# Mutating a nanobody against a Bacteroidota thioredoxin domain-containing protein

The surface covered by this nanobody was mainly one β-strand and its adjoining loops on a thioredoxin domain-containing protein from Bacteroidota. The strand offered backbone groups for hydrogen bonding, along with charged and hydrophobic side chains. All structures and outcomes here were computed, so every statement about binding is a prediction, not a measurement.

Target sequence, possibly one domain of the protein: MQPYLETEDDRIHVVNFWAMWCAPCVAELPYLQQVASQNPDIDMLLVSMDFTNDVETSLKPFLKDNNIKSRVILMDDPDANYWINQIDPSWSGAIPFTIIFNKDKRLYLEQSFENAEDFQNQINQFYN

Starting nanobody: QVKLQESGGGLVQPGGSLRLSCASSVPLSDIDVMGWYRQAPGKQRELVAGIDSGGDTTYADSVKGRFTISRDDAKNTVFLQMNSLTTEDTAVYYCNAEFRARGVLEEYWGQGTQVTVSS

Predicted starting complex, target first:
Amino acid sequence: MQPYLETEDDRIHVVNFWAMWCAPCVAELPYLQQVASQNPDIDMLLVSMDFTNDVETSLKPFLKDNNIKSRVILMDDPDANYWINQIDPSWSGAIPFTIIFNKDKRLYLEQSFENAEDFQNQINQFYN
Amino acid sequence: QVKLQESGGGLVQPGGSLRLSCASSVPLSDIDVMGWYRQAPGKQRELVAGIDSGGDTTYADSVKGRFTISRDDAKNTVFLQMNSLTTEDTAVYYCNAEFRARGVLEEYWGQGTQVTVSS
């Protein structure tokens, strides 16, 4: 997980932890996709916490049916308490959880976004 | 935007001392936690010392008793006094500022200052 949270470029990076079983995660996916499409210079990574048994039967069809254009990876680490704590010791482990970062600023959001504007406002903090 | 600028690094012999400074563009009273991290070549960045707005401090085990973090709110500056330095303390030292609210962590990093302990 660590390499996905590091950067050597000046781009804005977004890492979102989600799962199909997480209703607020699914509800906000269209907002994340809208902002990603409107801001092609951001690097968005969706990290699925779905079970590995469900990848071919559920996750891949879900991504296709919901027109998810962003890169998706599966978190398949059995030591969840360890890697959650390594990312942010104050994170409860609840999803959705979103990290927005560049070289000198990181924003960790243990919350869902109400609409695309809500998410865009968080992104805007990184353009100044 | 919060800007952090480290200074005070340099070359020092084992057993020597250095004092690092981190100037903040915002009042320290607005920052929940300030800290010093370090990254040696080929290693992960690690916490060295932290200080919160109430003055409570934390230290990595490897520096306890040798390093002291302190703050000067009037100068918007946090300091790291480093005594009894060894070659194992050679690293780039980074200043960090955290702003914490329920469900939100926002952090900022400085550009770093090199500390080299060599005989």
């Amino acid at each position: 997980m660590q390499p996905y949270l590091e950067t050597e470029d000046d781009r804005i990076h977004v890492v979102n932890f989600w799962a199909m079983w997480c209703a607020p995660c699914v509800a906000e996916l269209p907002y994340l996709q809208q902002v990603a499409s409107q801001n092609p210079d951001i690097d968005m990574l969706l990290v699925s916490m779905d079970f590995t048994n469900d990848v071919e039967t559920s996750l891949k069809p879900f991504l296709k049916d919901n027109n998810i254009k962003s890169r998706v990876i599966l978190m398949d680490d059995p030591d969840a308490n360890y890697w959650i704590n390594q990312i942010d010791p104050s994170w409860s482990g609840a999803i959705p959880f979103t990290i927005i970062f560049n070289k000198d600023k990181r924003l960790y959001l243990e919350q869902s976004f109400e609409n695309a504007e809500d998410f865009q406002n968080q992104i805007n903090q990184f353009y100044n | 935007q919060v800007k952090l600028q480290e200074s005070g690094g340099g070359l020092v012999q084992p057993g020597g001392s250095l004092r690092l400074s981190c100037a903040s563009s915002v009042p320290l009273s607005d920052i929940d936690v300030m800290g010093w991290y370090r990254q040696a070549p080929g290693k992960q960045r690690e916490l060295v010392a932290g200080i919160d707005s109430g003055g409570d401090t934390t230290y990595a085990d490897s520096v306890k008793g040798r390093f002291t973090i302190s703050r000067d709110d009037a100068k918007n500056t946090v300091f790291l006094q480093m005594n009894s330095l060894t070659t194992e303390d050679t690293a780039v030292y980074y200043c960090n500022a955290e702003f914490r609210a329920r469900g939100v962590l926002e952090e900022y990093w400085g550009q770093g200052t090199q500390v080299t302990v060599s005989s």

Residues are numbered sequentially along each chain, not by an antibody scheme. The binder's CDR3 loop and the following framework residue ran alongside target residues 104 to 110, pairing backbone to backbone. Each trial was made from, and compared with, the best design so far, called the working design.

## Trial 1: Glu106 to Arg

Binder Glu106 formed a salt bridge with target Lys105 and lay against that residue and Leu107. With arginine there, predicted binding was far weaker. No reliable pose emerged, perhaps partly because one positive charge now faced another.

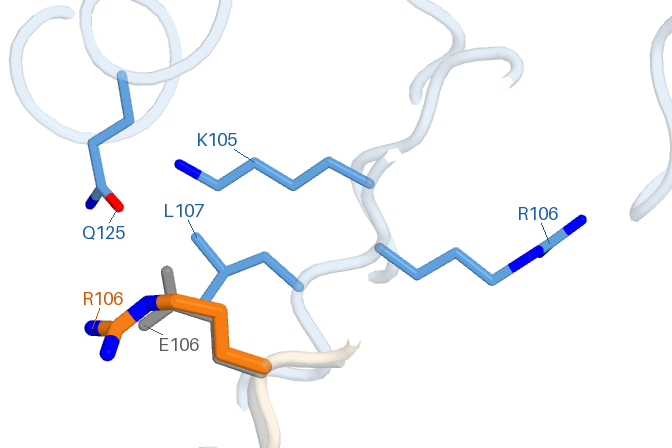
Glu106 to Arg near target Lys105, Arg106, Leu107 and Gln125, with the old side chain gray, the new one orange and the target blue. Dashes in these pictures mark polar contacts in a single prediction; the discussion ignores those that don't recur across predictions.

## Trial 2: Gly103 to Phe and Glu106 to Ser

Binder Gly103 made a backbone hydrogen bond with target Glu110, while Glu106 met target Lys105 and Leu107. The double mutant scored far below the working design and could not be placed confidently. Serine gave up charge and reach while phenylalanine added bulk, and either could have mattered.

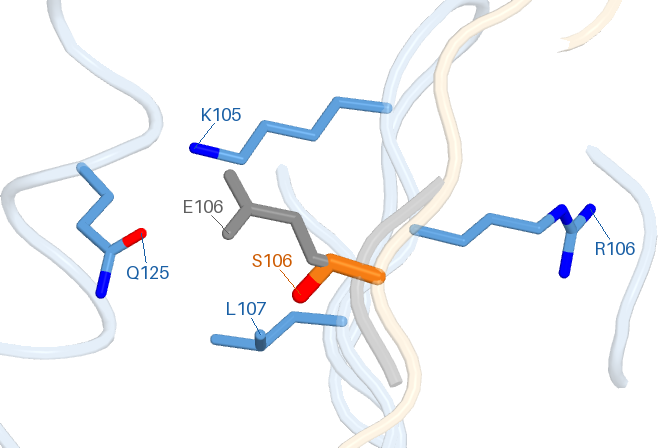
Glu106 to Ser, overlaid on the earlier pose, with target Lys105, Arg106, Leu107 and Gln125.

## Trial 3: Gly103 to Val and Tyr108 to Trp

These mutations enlarged binder Gly103, paired with target Glu110, and binder Tyr108, which touched and hydrogen-bonded to target Lys105. By the model, the variant was much less likely to bind. Its pose was uncertain, and the two effects could not be separated.

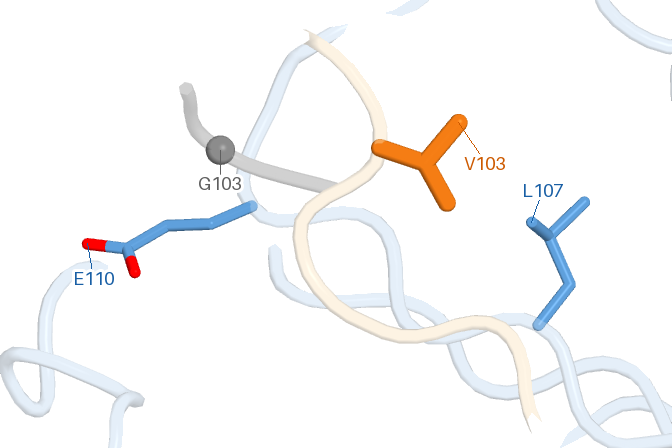
Gly103 to Val, overlaid on the earlier pose, with target Leu107 and Glu110.

## Trial 4: Leu105 to Trp and Glu107 to Tyr

Binder Leu105 and Glu107 both rested on target Tyr108, and their backbones paired with target Tyr108 and Arg106, respectively. Glu107 also touched that arginine and hydrogen-bonded to the tyrosine. Predicted affinity decreased, and no dependable pose remained. Two new rings may have crowded the target's tyrosine.

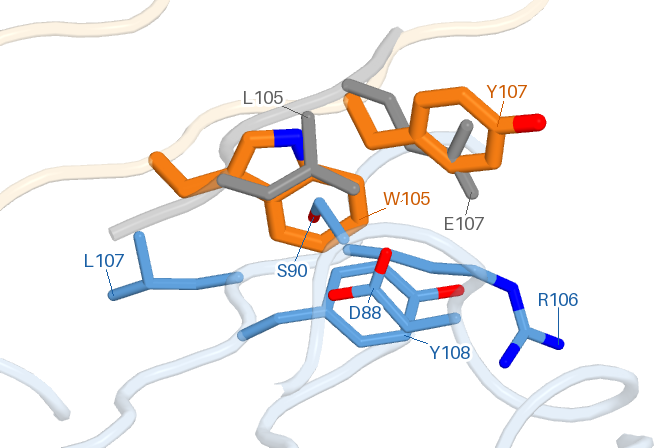
Leu105 to Trp and Glu107 to Tyr, overlaid on the earlier pose, with target Asp88, Ser90, Arg106, Leu107 and Tyr108.

## Trial 5: Glu106 to Asp

This mutation kept the charge of binder Glu106 but shortened the side chain that reached target Lys105 and Leu107. It was predicted to be strongly deleterious, and the pose became unreliable. Negative charge alone seemed insufficient, suggesting that glutamate's length mattered.

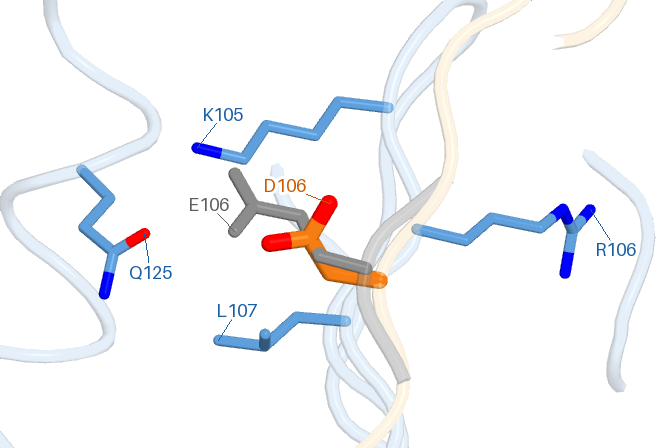
Glu106 to Asp, overlaid on the earlier pose, with target Lys105, Arg106, Leu107 and Gln125.

## Trial 6: Leu105 to Ile

Isoleucine moved the branch point of binder Leu105, which lay on target Tyr108, closer to the backbone. Predicted binding was weaker. The model settled on no firm pose, possibly because this shape fitted the ring less well.

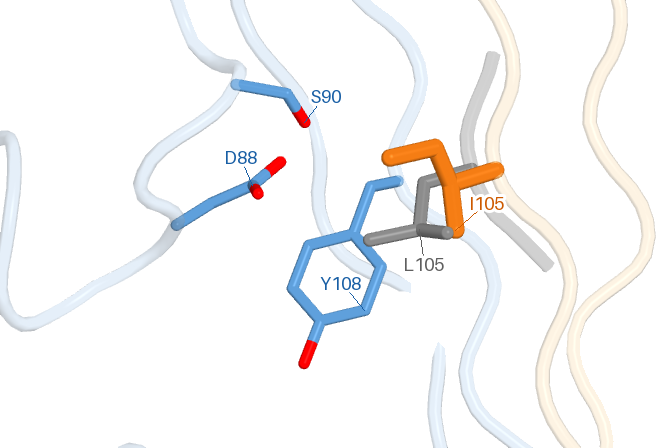
Leu105 to Ile beside target Asp88, Ser90 and Tyr108.

## Trial 7: Gly103 to Ala

A single methyl group was added to binder Gly103, the backbone partner of target Glu110. Predicted affinity decreased sharply. With no trustworthy pose to inspect, the size of the effect went unexplained.

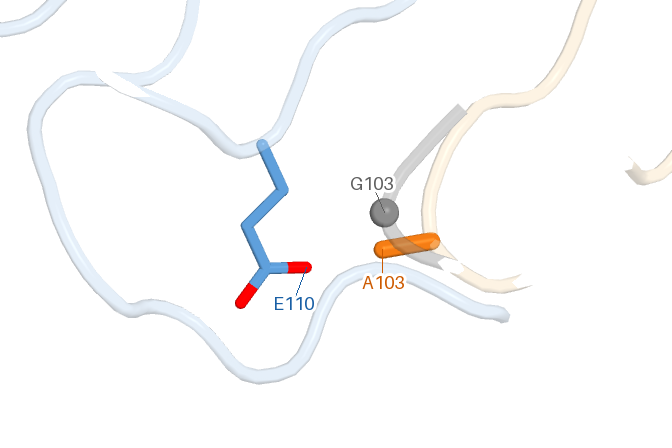
Gly103 to Ala, overlaid on the earlier pose, with target Glu110.

## Trial 8: Gly103 to Phe

Phenylalanine was now tried alone at binder position 103, opposite target Glu110. The variant scored far below the working design and again lacked a clear pose. In this sequence, the mutation was enough to cause a large predicted loss even with Glu106 intact.

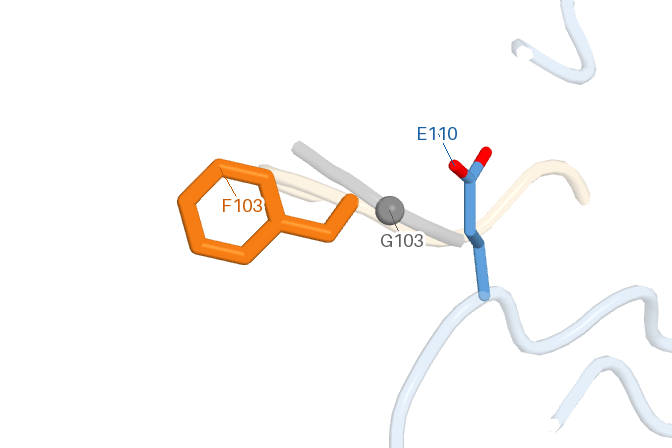
Gly103 to Phe, overlaid on the earlier pose, with target Glu110.

## Trial 9: Leu105 to Tyr

An aromatic ring replaced binder Leu105 next to target Tyr108. The model judged this design less likely to bind and could not position it with confidence. A rigid ring may have suited the space poorly.

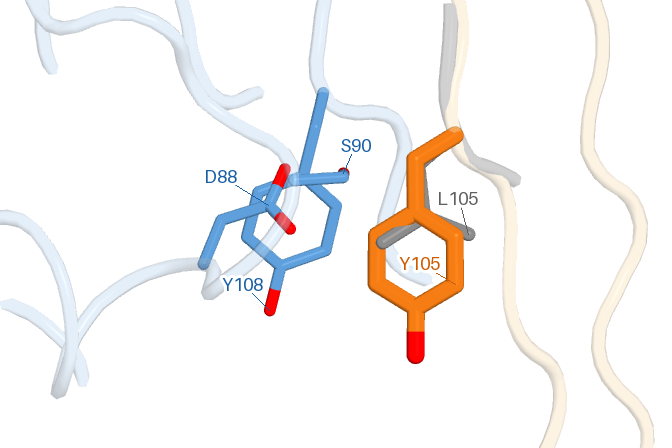
Leu105 to Tyr beside target Asp88, Ser90 and Tyr108.

## Trial 10: Leu105 to Lys

Binder Leu105, in contact with target Tyr108, became a flexible, positively charged lysine. Predicted binding was stronger, and this became the working design. The lysine kept the backbone bond and packing with target Tyr108 and added a salt bridge to target Asp88. Its hydrocarbon stem probably did leucine's job while its tip reached the acid.

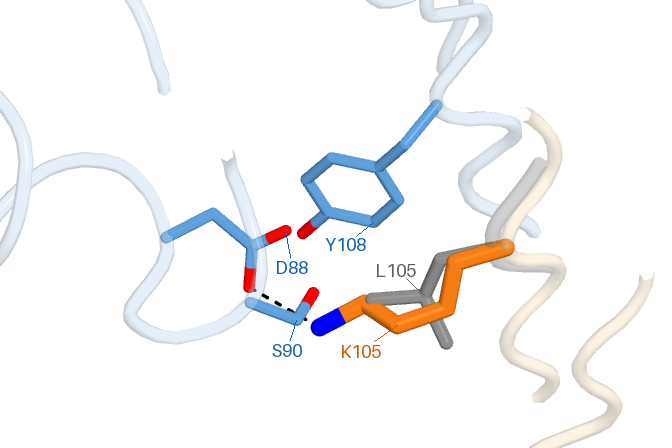
Leu105 to Lys beside target Asp88, Ser90 and Tyr108.

## Trial 11: Gly103 to His and Lys105 to Leu

Binder Gly103, paired with target Glu110, became histidine, and binder Lys105, bridged to target Asp88, reverted to leucine. The combination was predicted to be deleterious. His103 kept the backbone bond and leaned on target Glu110, but the salt bridge disappeared. That loss was the likely cause, although the histidine's effect was not isolated.

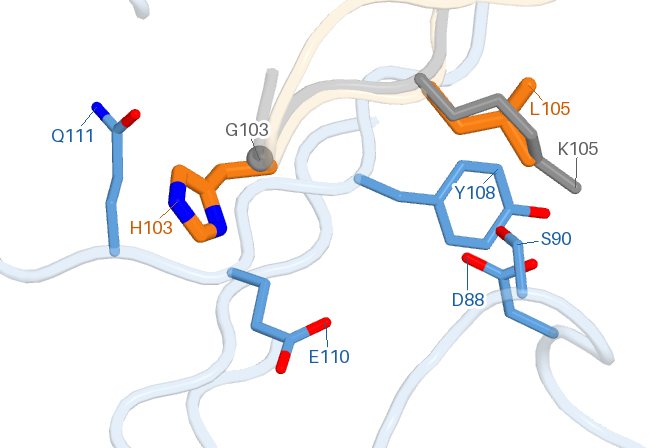
Lys105 to Leu and Gly103 to His with target Asp88, Ser90, Tyr108, Glu110 and Gln111.

## Trial 12: Val33 to Ile

Binder Val33, in CDR1, had no consistent contact with the target. Lengthening it was predicted to be neutral, and the working design was retained. Isoleucine made no lasting contact either, which probably explained the result.

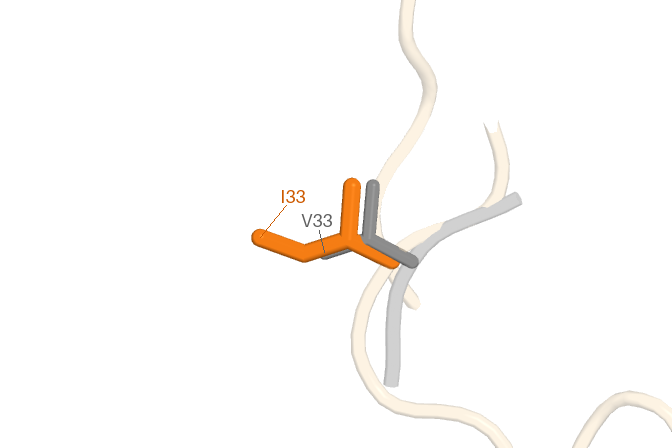
Val33 to Ile, with no target residue close enough to draw.

## Trial 13: Ala101 to Arg and Lys105 to Arg

Binder Ala101 made no stable target contact, whereas binder Lys105 engaged target Asp88 and Tyr108. Predicted affinity barely changed, and neither mutation was kept. Arg101 stayed clear of the target, while Arg105 preserved lysine's contacts and added a hydrogen bond to target Ser90. Either long, positive side chain seemed able to serve at position 105.

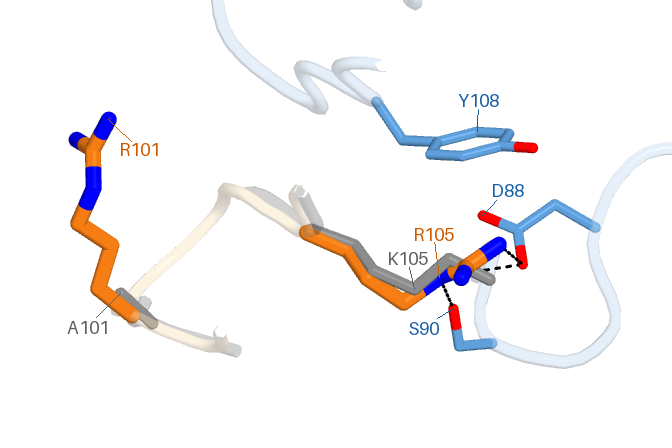
Lys105 to Arg and Ala101 to Arg with target Asp88, Ser90 and Tyr108.

## Trial 14: Gly103 to Leu

Leucine replaced binder Gly103 across from target Glu110. The variant scored about level with the working design, so glycine stayed. Leu103 kept the backbone bond and added side-chain contact with that glutamate. Glycine was therefore not essential, and the salt bridge to target Asp88 may have made the loop more forgiving.

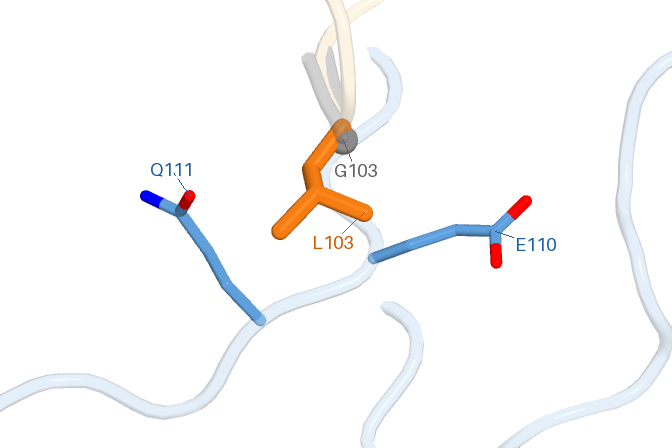
Gly103 to Leu beside target Glu110 and Gln111.

## Trial 15: Glu107 to Tyr and Tyr108 to Phe

Binder Glu107 contacted target Arg106 and Tyr108, and binder Tyr108 hydrogen-bonded to target Lys105. Changing both left the design far less likely to bind, by the model, with no convincing pose. Losing the acid beside target Arg106 was a plausible cause, as in trial 4, but that mutation was never tested alone.

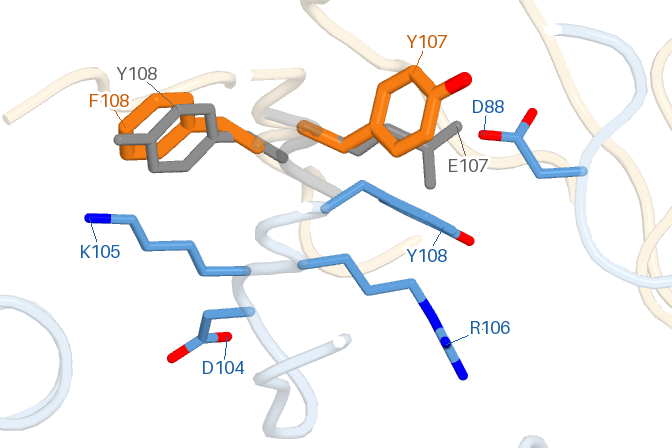
Glu107 to Tyr and Tyr108 to Phe with target Asp88, Asp104, Lys105, Arg106 and Tyr108.

## Trial 16: Tyr108 to Trp

Binder Tyr108, which touched and hydrogen-bonded to target Lys105, was replaced on its own by tryptophan. Predicted affinity increased, and the mutation joined the working design. Trp108 lay against both target Asp104 and Lys105. The hydrogen bond was lost, as was the salt bridge from binder Glu106, so broader packing apparently outweighed both. Trial 3 had included this mutation, but alongside Val103 and without the binder's Lys105.

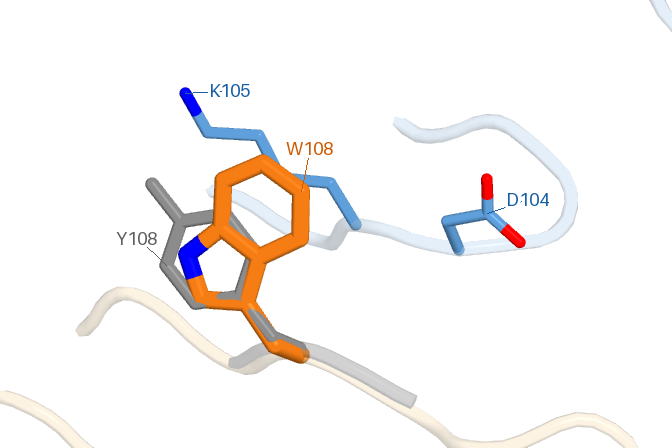
Tyr108 to Trp beside target Asp104 and Lys105.

## Trial 17: Ala101 to Arg and Arg102 to Pro

Neither binder Ala101 nor Arg102, both in CDR3, touched the target consistently. Together the mutations were predicted to be beneficial, and both were kept. The new residues also made no steady contact, so the interface did not explain the gain. Proline might have stiffened the loop, but neither mutation was tested alone.

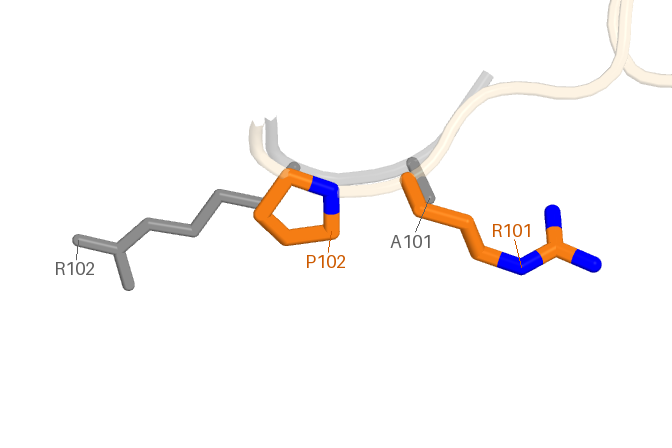
Ala101 to Arg and Arg102 to Pro, with no target residue close enough to draw.

## The final design

The best design carried Ala101 to Arg, Arg102 to Pro, Leu105 to Lys and Tyr108 to Trp. Its predicted binding was far stronger than at the start, with moderate confidence in the modelled interface.

Final nanobody: QVKLQESGGGLVQPGGSLRLSCASSVPLSDIDVMGWYRQAPGKQRELVAGIDSGGDTTYADSVKGRFTISRDDAKNTVFLQMNSLTTEDTAVYYCNAEFRRPGVKEEWWGQGTQVTVSS

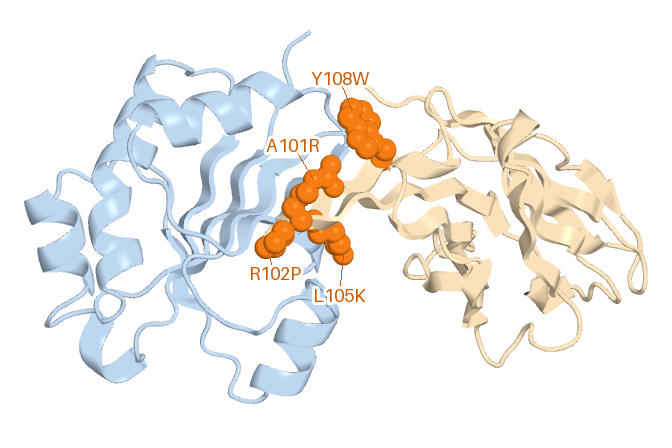
The final complex, with the target pale blue, the binder pale orange and the mutated side chains as orange spheres.

## What this target wants from a binder

The predictions favored an extended binder segment, with the backbones of residues 103, 105, 107 and 109 paired to target Glu110, Tyr108, Arg106 and Asp104, respectively. Binder Val104 rested on target Leu109, and framework Gln111 hydrogen-bonded to target Asp104.

At binder position 105, they favored a long, positive side chain that could lie on target Tyr108 and reach Asp88. At binder position 108, they favored tryptophan's broad ring against target Asp104 and Lys105. Glutamate was the preferred choice at binder position 106, where it packed on target Lys105 and Leu107 even without its salt bridge, and more tentatively at 107. Arg101 and Pro102 were favored as a pair.

The predictions argued against shortening binder Glu106 or reversing its charge, against isoleucine or aromatic rings at 105 and, less directly, against tyrosine at 107. Glycine was the safest option at 103, where leucine was tolerated with the binder's Lys105 in place but no substitution brought a predicted gain.